# Tuning a minibinder against a hemipteran ferroxidase

The surface this binder covers is the face of a β-sheet, where an exposed tryptophan, proline and valine sit among polar and positively charged side chains. Neighbouring loops and part of the N-terminal stretch complete the site. The target is a ferroxidase from Hemiptera, and the binder is an 81-residue miniprotein with four helices.

Target sequence: MWSRFVRYRTVLNVGKLLSGVSVRTRIVFTPETRYFRPSRRLLGTAQGEVNSVEFERVCNETLESLCDFFEVLVESREQLRGGDVTYSDGVLTVALGNNGTYVINRQTPNKQIWLSSPSSGPKRYDFDPQRNTWVYKHDNIPLHTLLKQELSIILNDNIDLSMCTYSEKTL

Starting binder: SEEEVSEEELAAKAERVIASFEQMLEEMAEVEDEEEKRRLYSDDSVAEMIRNMMIANGLEGEAAEKLKKQLMEIFRAFAAQ

In silico complex, binder last:
């Protein structure tokens, strides 16, 4: 099952981009091929979800506190000289220069926060009211925990996000 | 040599965007509920995800627009199965 995705990536072949800006090799999916895995992974339940009003509040507070955190980080770290933080219309963009750009945005229709990480790729986070934090359901790792891990590697330092709103406080 | 570095850099950025897109398709394939799948992976939401992947990896300009078009074609073919 998973090998189908590897094959279409090979057809896109990085070398074809080096001859220009065009990707001319088409990806060929096998029709009728199932890519599903057993779905017994952790799933959110109705009792584990927030309503739309609560989602908007917790999401906005999260993004605002992350914006504040990243503004301080970029201003305080020589390694991030020339970095930039913008937050508009629920989209937080954190340019870290040669380390790439984090995009963290509100997705109201899905009741999610979306992350595009230059290190680990895309992740979509659900708010878990039991843990009072944002969780990626495929690995059960909170958003702030992932950011701590990645930023600590980038900066070669122990980066603390515990002051961010909804950064997984335990009782 | 600068041109070769630029082409190598462009290819690396594109490869990371493609890997991110592959990850998205894997997650889409795991959604069993068809109504939820359509809600999570509308054309507009996938286009936004691809744009964000490009921003995250520093892929911009004409190369980004061409790749986005191709990835959207692949997504639509995948979704139509």
């Amino acid at each position: 099952m998973w090998s189908r995705f590897v094959r279409y990536r090979t057809v896109l072949n990085v070398g074809k981009l080096l001859s220009g800006v065009s990707v001319r090799t088409r990806i060929v999916f096998t029709p009728e091929t199932r890519y599903f895995r057993p779905s017994r992974r952790l799933l959110g339940t109705a009792q584990g979800e927030v309503n739309s009003v609560e989602f908007e509040r917790v999401c906005n507070e999260t993004l605002e506190s992350l914006c504040d955190f990243f503004e301080v980080l970029v201003e305080s770290r020589e390694q991030l000289r020339g970095g930039d933080v913008t937050y508009s219309d629920g989209v937080l963009t954190v340019a870290l220069g040669n380390n790439g750009t984090y995009v963290i945005n509100r997705q109201t229709p899905n009741k999610q926060i979306w992350l595009s990480s230059p290190s680990s790729g895309p992740k979509r986070y659900d708010f878990d009211p039991q843990r009072n934090t944002w969780v990626y359901k495929h690995d059960n790792i909170p958003l702030h925990t992932l950011l701590k891990q990645e930023l600590s590697i980038i900066l070669n330092d122990n980066i603390d996000l515990s002051m961010c709103t909804y950064s997984e406080k335990t009782l | 040599s600068e041109e070769e570095v630029s082409e190598e850099e462009l290819a690396a950025k594109a490869e990371r965007v493609i890997a991110s897109f592959e990850q998205m398709l894997e997650e889409m394939a795991e959604v069993e509920d068809e109504e939820e799948k359509r809600r999570l992976y509308s054309d507009d939401s996938v286009a936004e995800m691809i744009r964000n992947m490009m921003i995250a990896n520093g892929l911009e300009g004409e190369a980004a627009e061409k790749l986005k078009k191709q990835l959207m074609e692949i997504f639509r073919a995948f979704a139509a199965q």

All structures and outcomes here are computed predictions, not measurements. Each round makes substitutions in the baseline, the best binder so far.

## Round 1: E22V+Q23N

Q: In helix 1, binder E22 grazes target F5, while Q23 rests on target P122 and hydrogen-bonds to its backbone. What does E22V+Q23N do?

A: Predicted affinity falls sharply. The binder shifts, V22 finds no steady partner, and N23 touches target P122 and R124 without the hydrogen bond. The shorter amide may not reach that backbone.

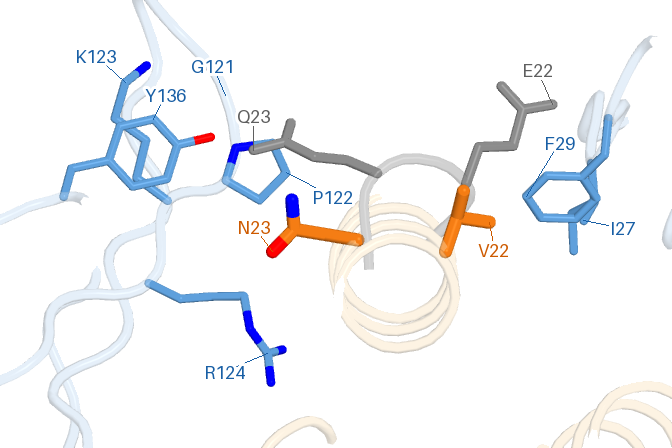
E22V+Q23N near target P122 and R124, with old side chains gray, new ones orange and target residues blue. Here and below, any dashes link polar atoms that lie close in one sampled model; the text goes by what most predictions agree on, which may be fewer bonds.

## Round 2: E22D+E27D

Q: Binder E22 has little contact, whereas E27 hydrogen-bonds to target Y136 and lies against H138. What if E22D+E27D shortens both acids?

A: The modelled interaction gets much stronger, and this becomes the baseline. In a shifted pose, D22 meets target Y8, R9 and T10, hydrogen-bonding to T10's side chain and backbone. D27 keeps its predecessor's contacts. The new bonds may help, though neither substitution is tested alone.

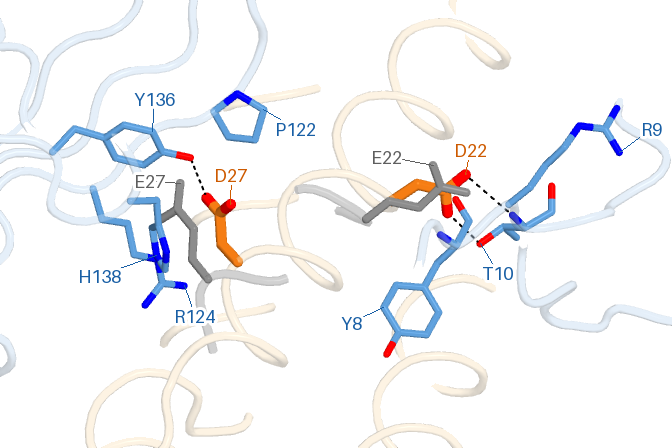
E22D+E27D with target Y8, R9, T10, Y136 and H138.

## Round 3: I18M+S20Q+E26Y

Q: Along helix 1, I18 touches target T10 and L12, S20 touches target P122, and E26 contacts target R7 and Y8. How does I18M+S20Q+E26Y fare?

A: Computed binding goes down. Q20 reaches target G121 and P122, but M18 and Y26 make no lasting contacts, which probably loosens the hold on the target's N-terminal stretch.

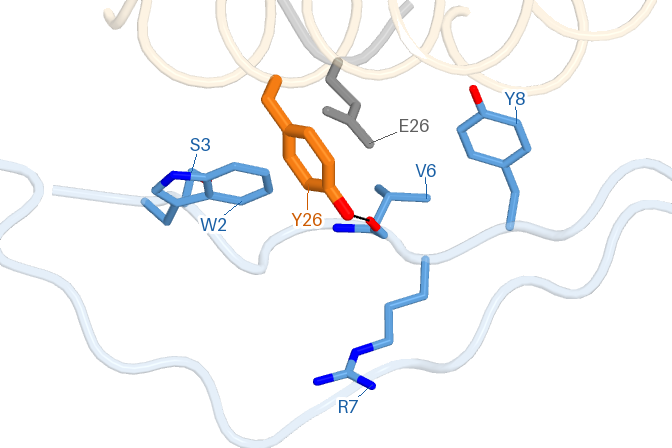
E26Y beside target R7 and Y8.

## Round 4: L10F+F78I

Q: Binder L10 in helix 1 meets target L18, and F78 in helix 4 meets target Y8 and I27. What follows from L10F+F78I?

A: The pair is expected to reduce affinity greatly. F10 lies on target V14 and L17, while I78 keeps only target Y8. Binder D27 also loses target Y136, and these losses may outweigh the new hydrophobic contacts.

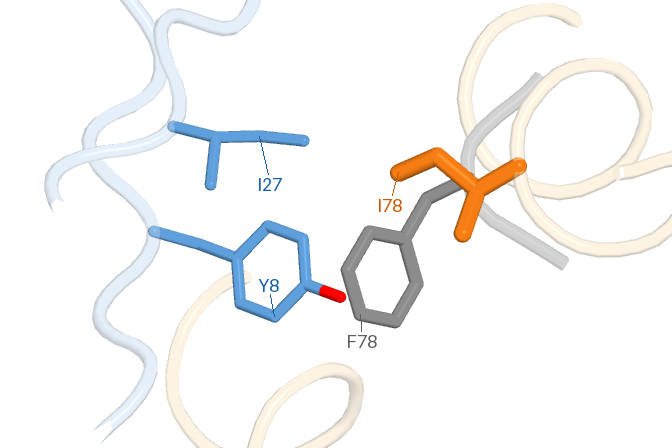
F78I with target Y8 and I27.

## Round 5: D27W+M49E+N52Y

Q: Binder D27 hydrogen-bonds to target Y136. In helix 3, M49 covers target W114, P122 and R124, and N52 hydrogen-bonds to target N105. What about D27W+M49E+N52Y?

A: Predicted affinity drops steeply. E49 forms a salt bridge with target R124, but W27 and Y52 touch their old partners without hydrogen-bonding. Bulky rings seem poor replacements for these small polar groups.

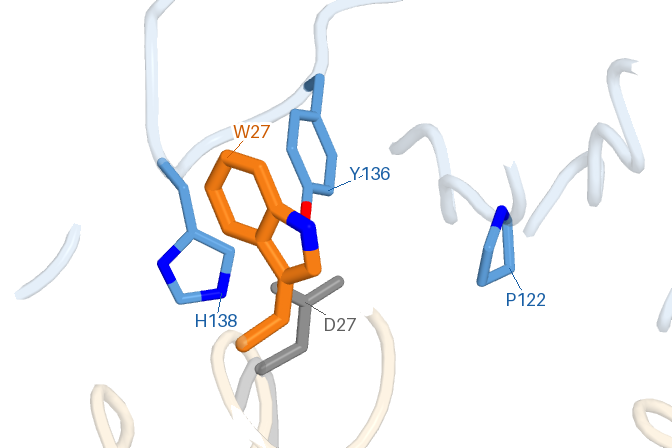
D27W among target P122, Y136 and H138.

## Round 6: E15D+Q23K+M49Q

Q: Binder E15 in helix 1 touches target V14, Q23 bonds to the target's P122 backbone, and M49 lies across the sheet. What comes of E15D+Q23K+M49Q?

A: Computed binding goes up, and all three join the baseline. D15 has no steady contact, but K23 hydrogen-bonds to target Y136, and Q49 to target R124 while staying on W114. These bonds plausibly offset placing K23 near the like-charged target K123.

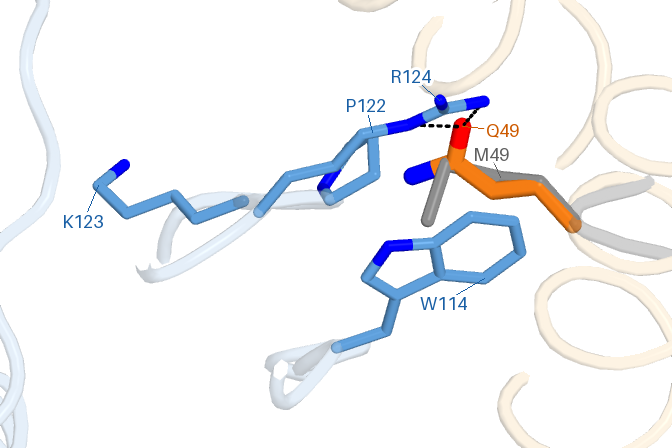
M49Q with target W114, P122 and R124, the old binder laid onto the new pose.

## Round 7: L40I+S45A+E48Q

Q: In helix 2, the backbone of L40 bonds to target N110 and R124. In helix 3, S45 and E48 touch target W114, and E48 bonds to target Q107. How does L40I+S45A+E48Q compare?

A: The modelled interaction gets weaker. I40 and A45 both touch target W114, but Q48 disengages and binder K23 loses its bond to target Y136. Lost hydrogen bonds are a likely cause.

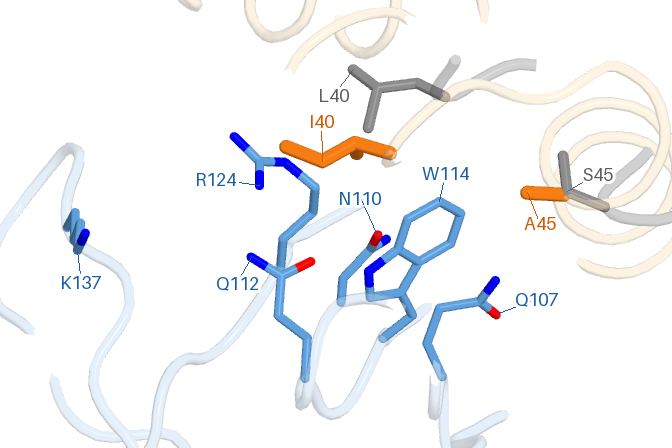
L40I+S45A near target N110, W114 and R124.

## Round 8: R39K+N52E+L67Q

Q: Binder R39 in helix 2 brushes target N110, N52 contacts target V103 and N105, and L67 in helix 4 has no steady target partner. What does R39K+N52E+L67Q bring?

A: Predicted affinity plunges, and the binder cannot be placed reliably. Disturbing the bond to target N105 could contribute, as could a polar Q67 unsettling the binder's fold.

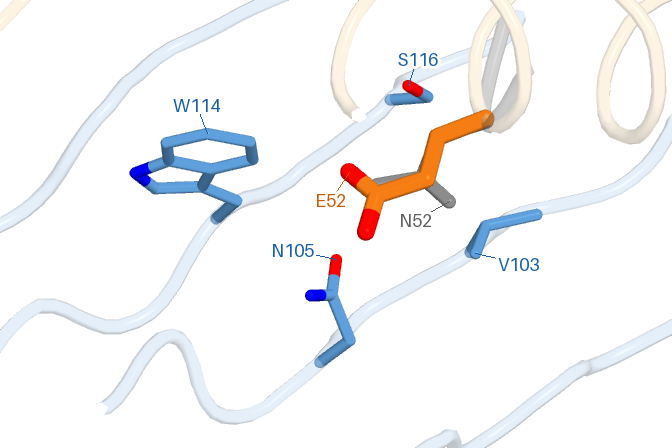
N52E laid onto the baseline pose, near target V103 and N105.

## Round 9: D27E+R39A+N52L

Q: Binder D27 and N52 hydrogen-bond to target Y136 and N105 respectively, while R39 skims target N110. Where does D27E+R39A+N52L lead?

A: Computed binding goes far down, leaving no trustworthy pose to inspect. Leucine cannot make asparagine's side-chain hydrogen bond, which is one possible explanation.

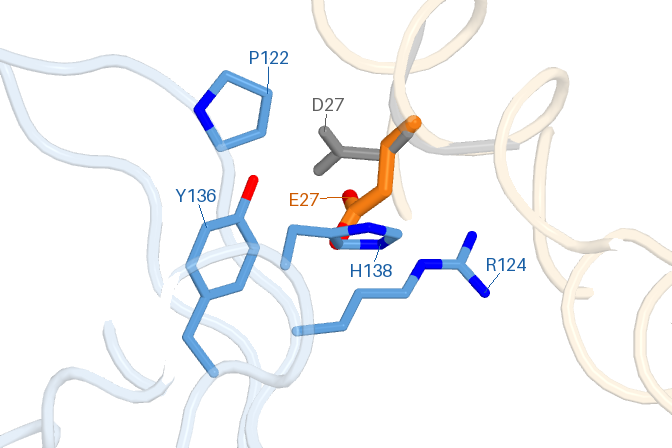
D27E laid onto the baseline pose, beside target Y136 and H138.

## Round 10: E26Q+E36L+M53K

Q: Binder E26 now lacks a steady partner, E36 in helix 2 forms a salt bridge with target K137, and M53 in helix 3 rests on target P122. What happens with E26Q+E36L+M53K?

A: The modelled interaction gets far weaker, and the binder's placement is uncertain. Leucine cannot keep the salt bridge, and lysine brings charge to a nonpolar contact, so either may be responsible.

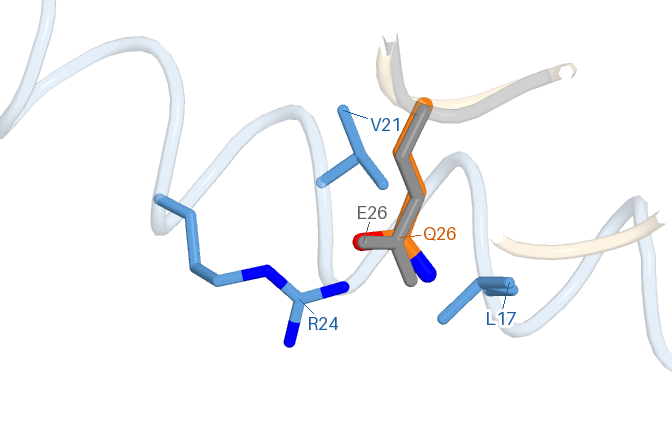
E26Q laid onto the baseline pose, with target L17, V21 and R24.

## Round 11: S20D+L40I

Q: Binder S20 sits against target P122, and L40's backbone bonds to target N110 and R124. What is the effect of S20D+L40I?

A: It is expected to reduce affinity substantially. D20 stays on target P122, but I40 keeps only target R124, and binder K23 loses its bond to target Y136. The added charge or isoleucine's branching may push the binder out of register.

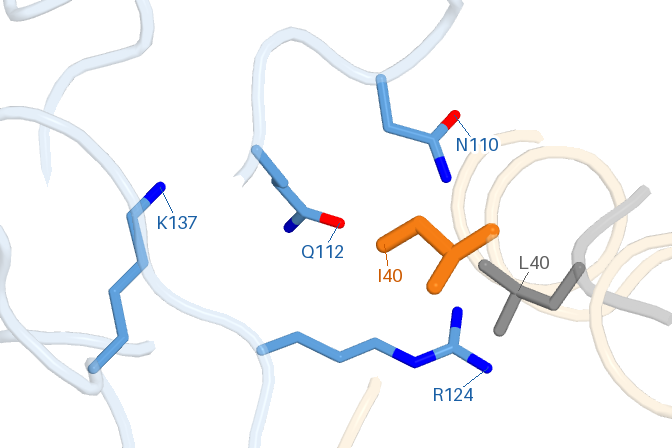
L40I with target N110, Q112, R124 and K137.

## Round 12: A11I+R39K

Q: Binder A11 in helix 1 has no steady contact, and R39 only grazes target N110. How does A11I+R39K do?

A: Predicted affinity is about unchanged, so the baseline stays. I11 reaches target V14 and G15, and K39 remains marginal. Extra packing at this edge apparently adds little.

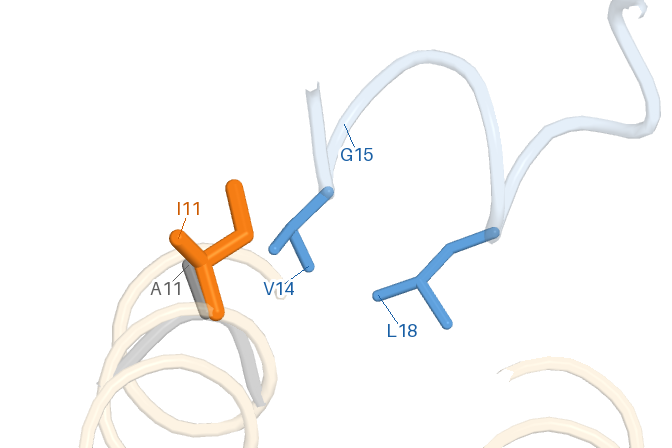
A11I near target V14, G15 and L18, the old binder laid onto the new pose.

## Round 13: E30S+Y41F+S45A

Q: Binder E30 in helix 1 hydrogen-bonds to target H138, loop residue Y41 leans on target R124, and S45 on target W114. What does E30S+Y41F+S45A change?

A: Computed binding goes down. F41 and A45 keep those partners, but S30 hardly reaches target H138, and binder K23 trades its bond to target Y136 for one to S120. A looser grip on the target's loop may be the cost.

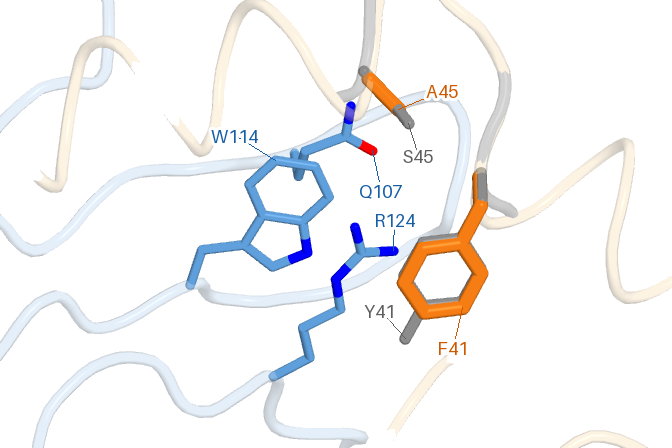
Y41F+S45A with target W114 and R124, the old binder laid onto the new pose.

## Round 14: A14Q+Y41E

Q: Binder A14 in helix 1 makes no lasting contact, while Y41 lies against target R124. What results from A14Q+Y41E?

A: Predicted affinity falls heavily. Neither new side chain engages the target, and the binder shifts, with D27 forming a salt bridge to target R124. An aromatic ring at 41 seems to seat against that arginine better than an acid does.

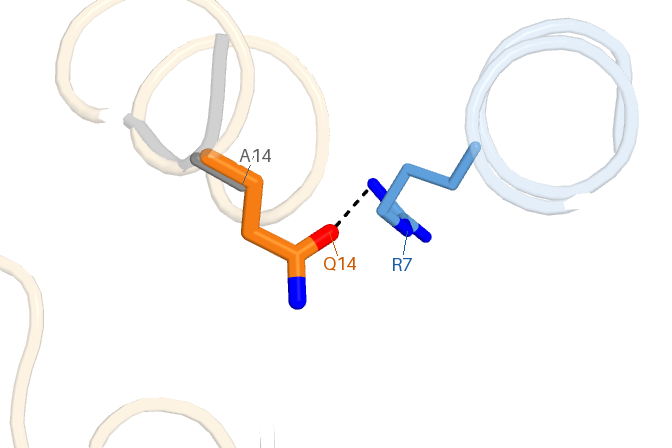
A14Q near target R7, the old binder laid onto the new pose.

## Round 15: D22E+L40V+S45D

Q: Binder D22 now just brushes target T10, L40 bonds to target N110 and R124, and S45 touches target W114. How does D22E+L40V+S45D turn out?

A: The modelled interaction gets much weaker. E22 has no steady partner, V40 touches target N110 without the backbone bonds, and D45 stays against target W114. The lost bonds and a charge beside that ring may both hurt.

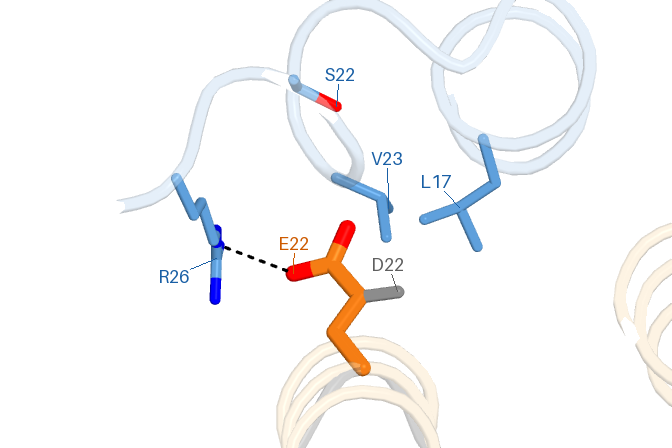
D22E with target L17, S22, V23 and R26, the old binder laid onto the new pose.

## The final design: E15D+E22D+Q23K+E27D+M49Q

The best design is the round 6 baseline, whose predicted affinity is far above the starting binder's. Its interface is modelled with confidence.

Final binder: SEEEVSEEELAAKADRVIASFDKMLEDMAEVEDEEEKRRLYSDDSVAEQIRNMMIANGLEGEAAEKLKKQLMEIFRAFAAQ

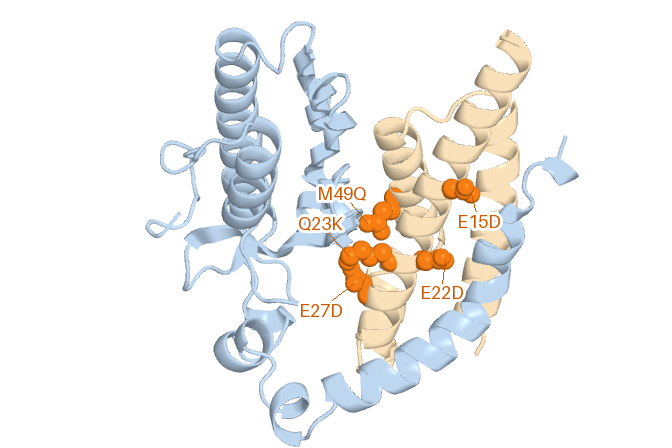
The whole final complex, target pale blue and binder pale orange, with substituted side chains as orange spheres.

## What this target wants

The predictions favor well-placed hydrogen bonds around a few packing contacts. On the sheet, they favor neutral amides at binder 49 and 52, facing target R124 and N105, and glutamate at 48 for target Q107. At the adjoining loop, binder K23 and D27 hold target Y136, E30 holds target H138, and E36 pairs with target K137. Many variants with lower computed binding lose some contact with target Y136.

For packing, the predictions favor binder leucine at 40, an aromatic ring at 41, methionine at 53 and small serines at 20 and 45. Aspartate is preferred at 22, although its final contact is faint.

They disfavor replacing binder N52, putting β-branched residues at 40, and adding acids at 20, 41, 45 or 49, despite the positive charges nearby. Because every round combines substitutions, each single-position preference remains an inference.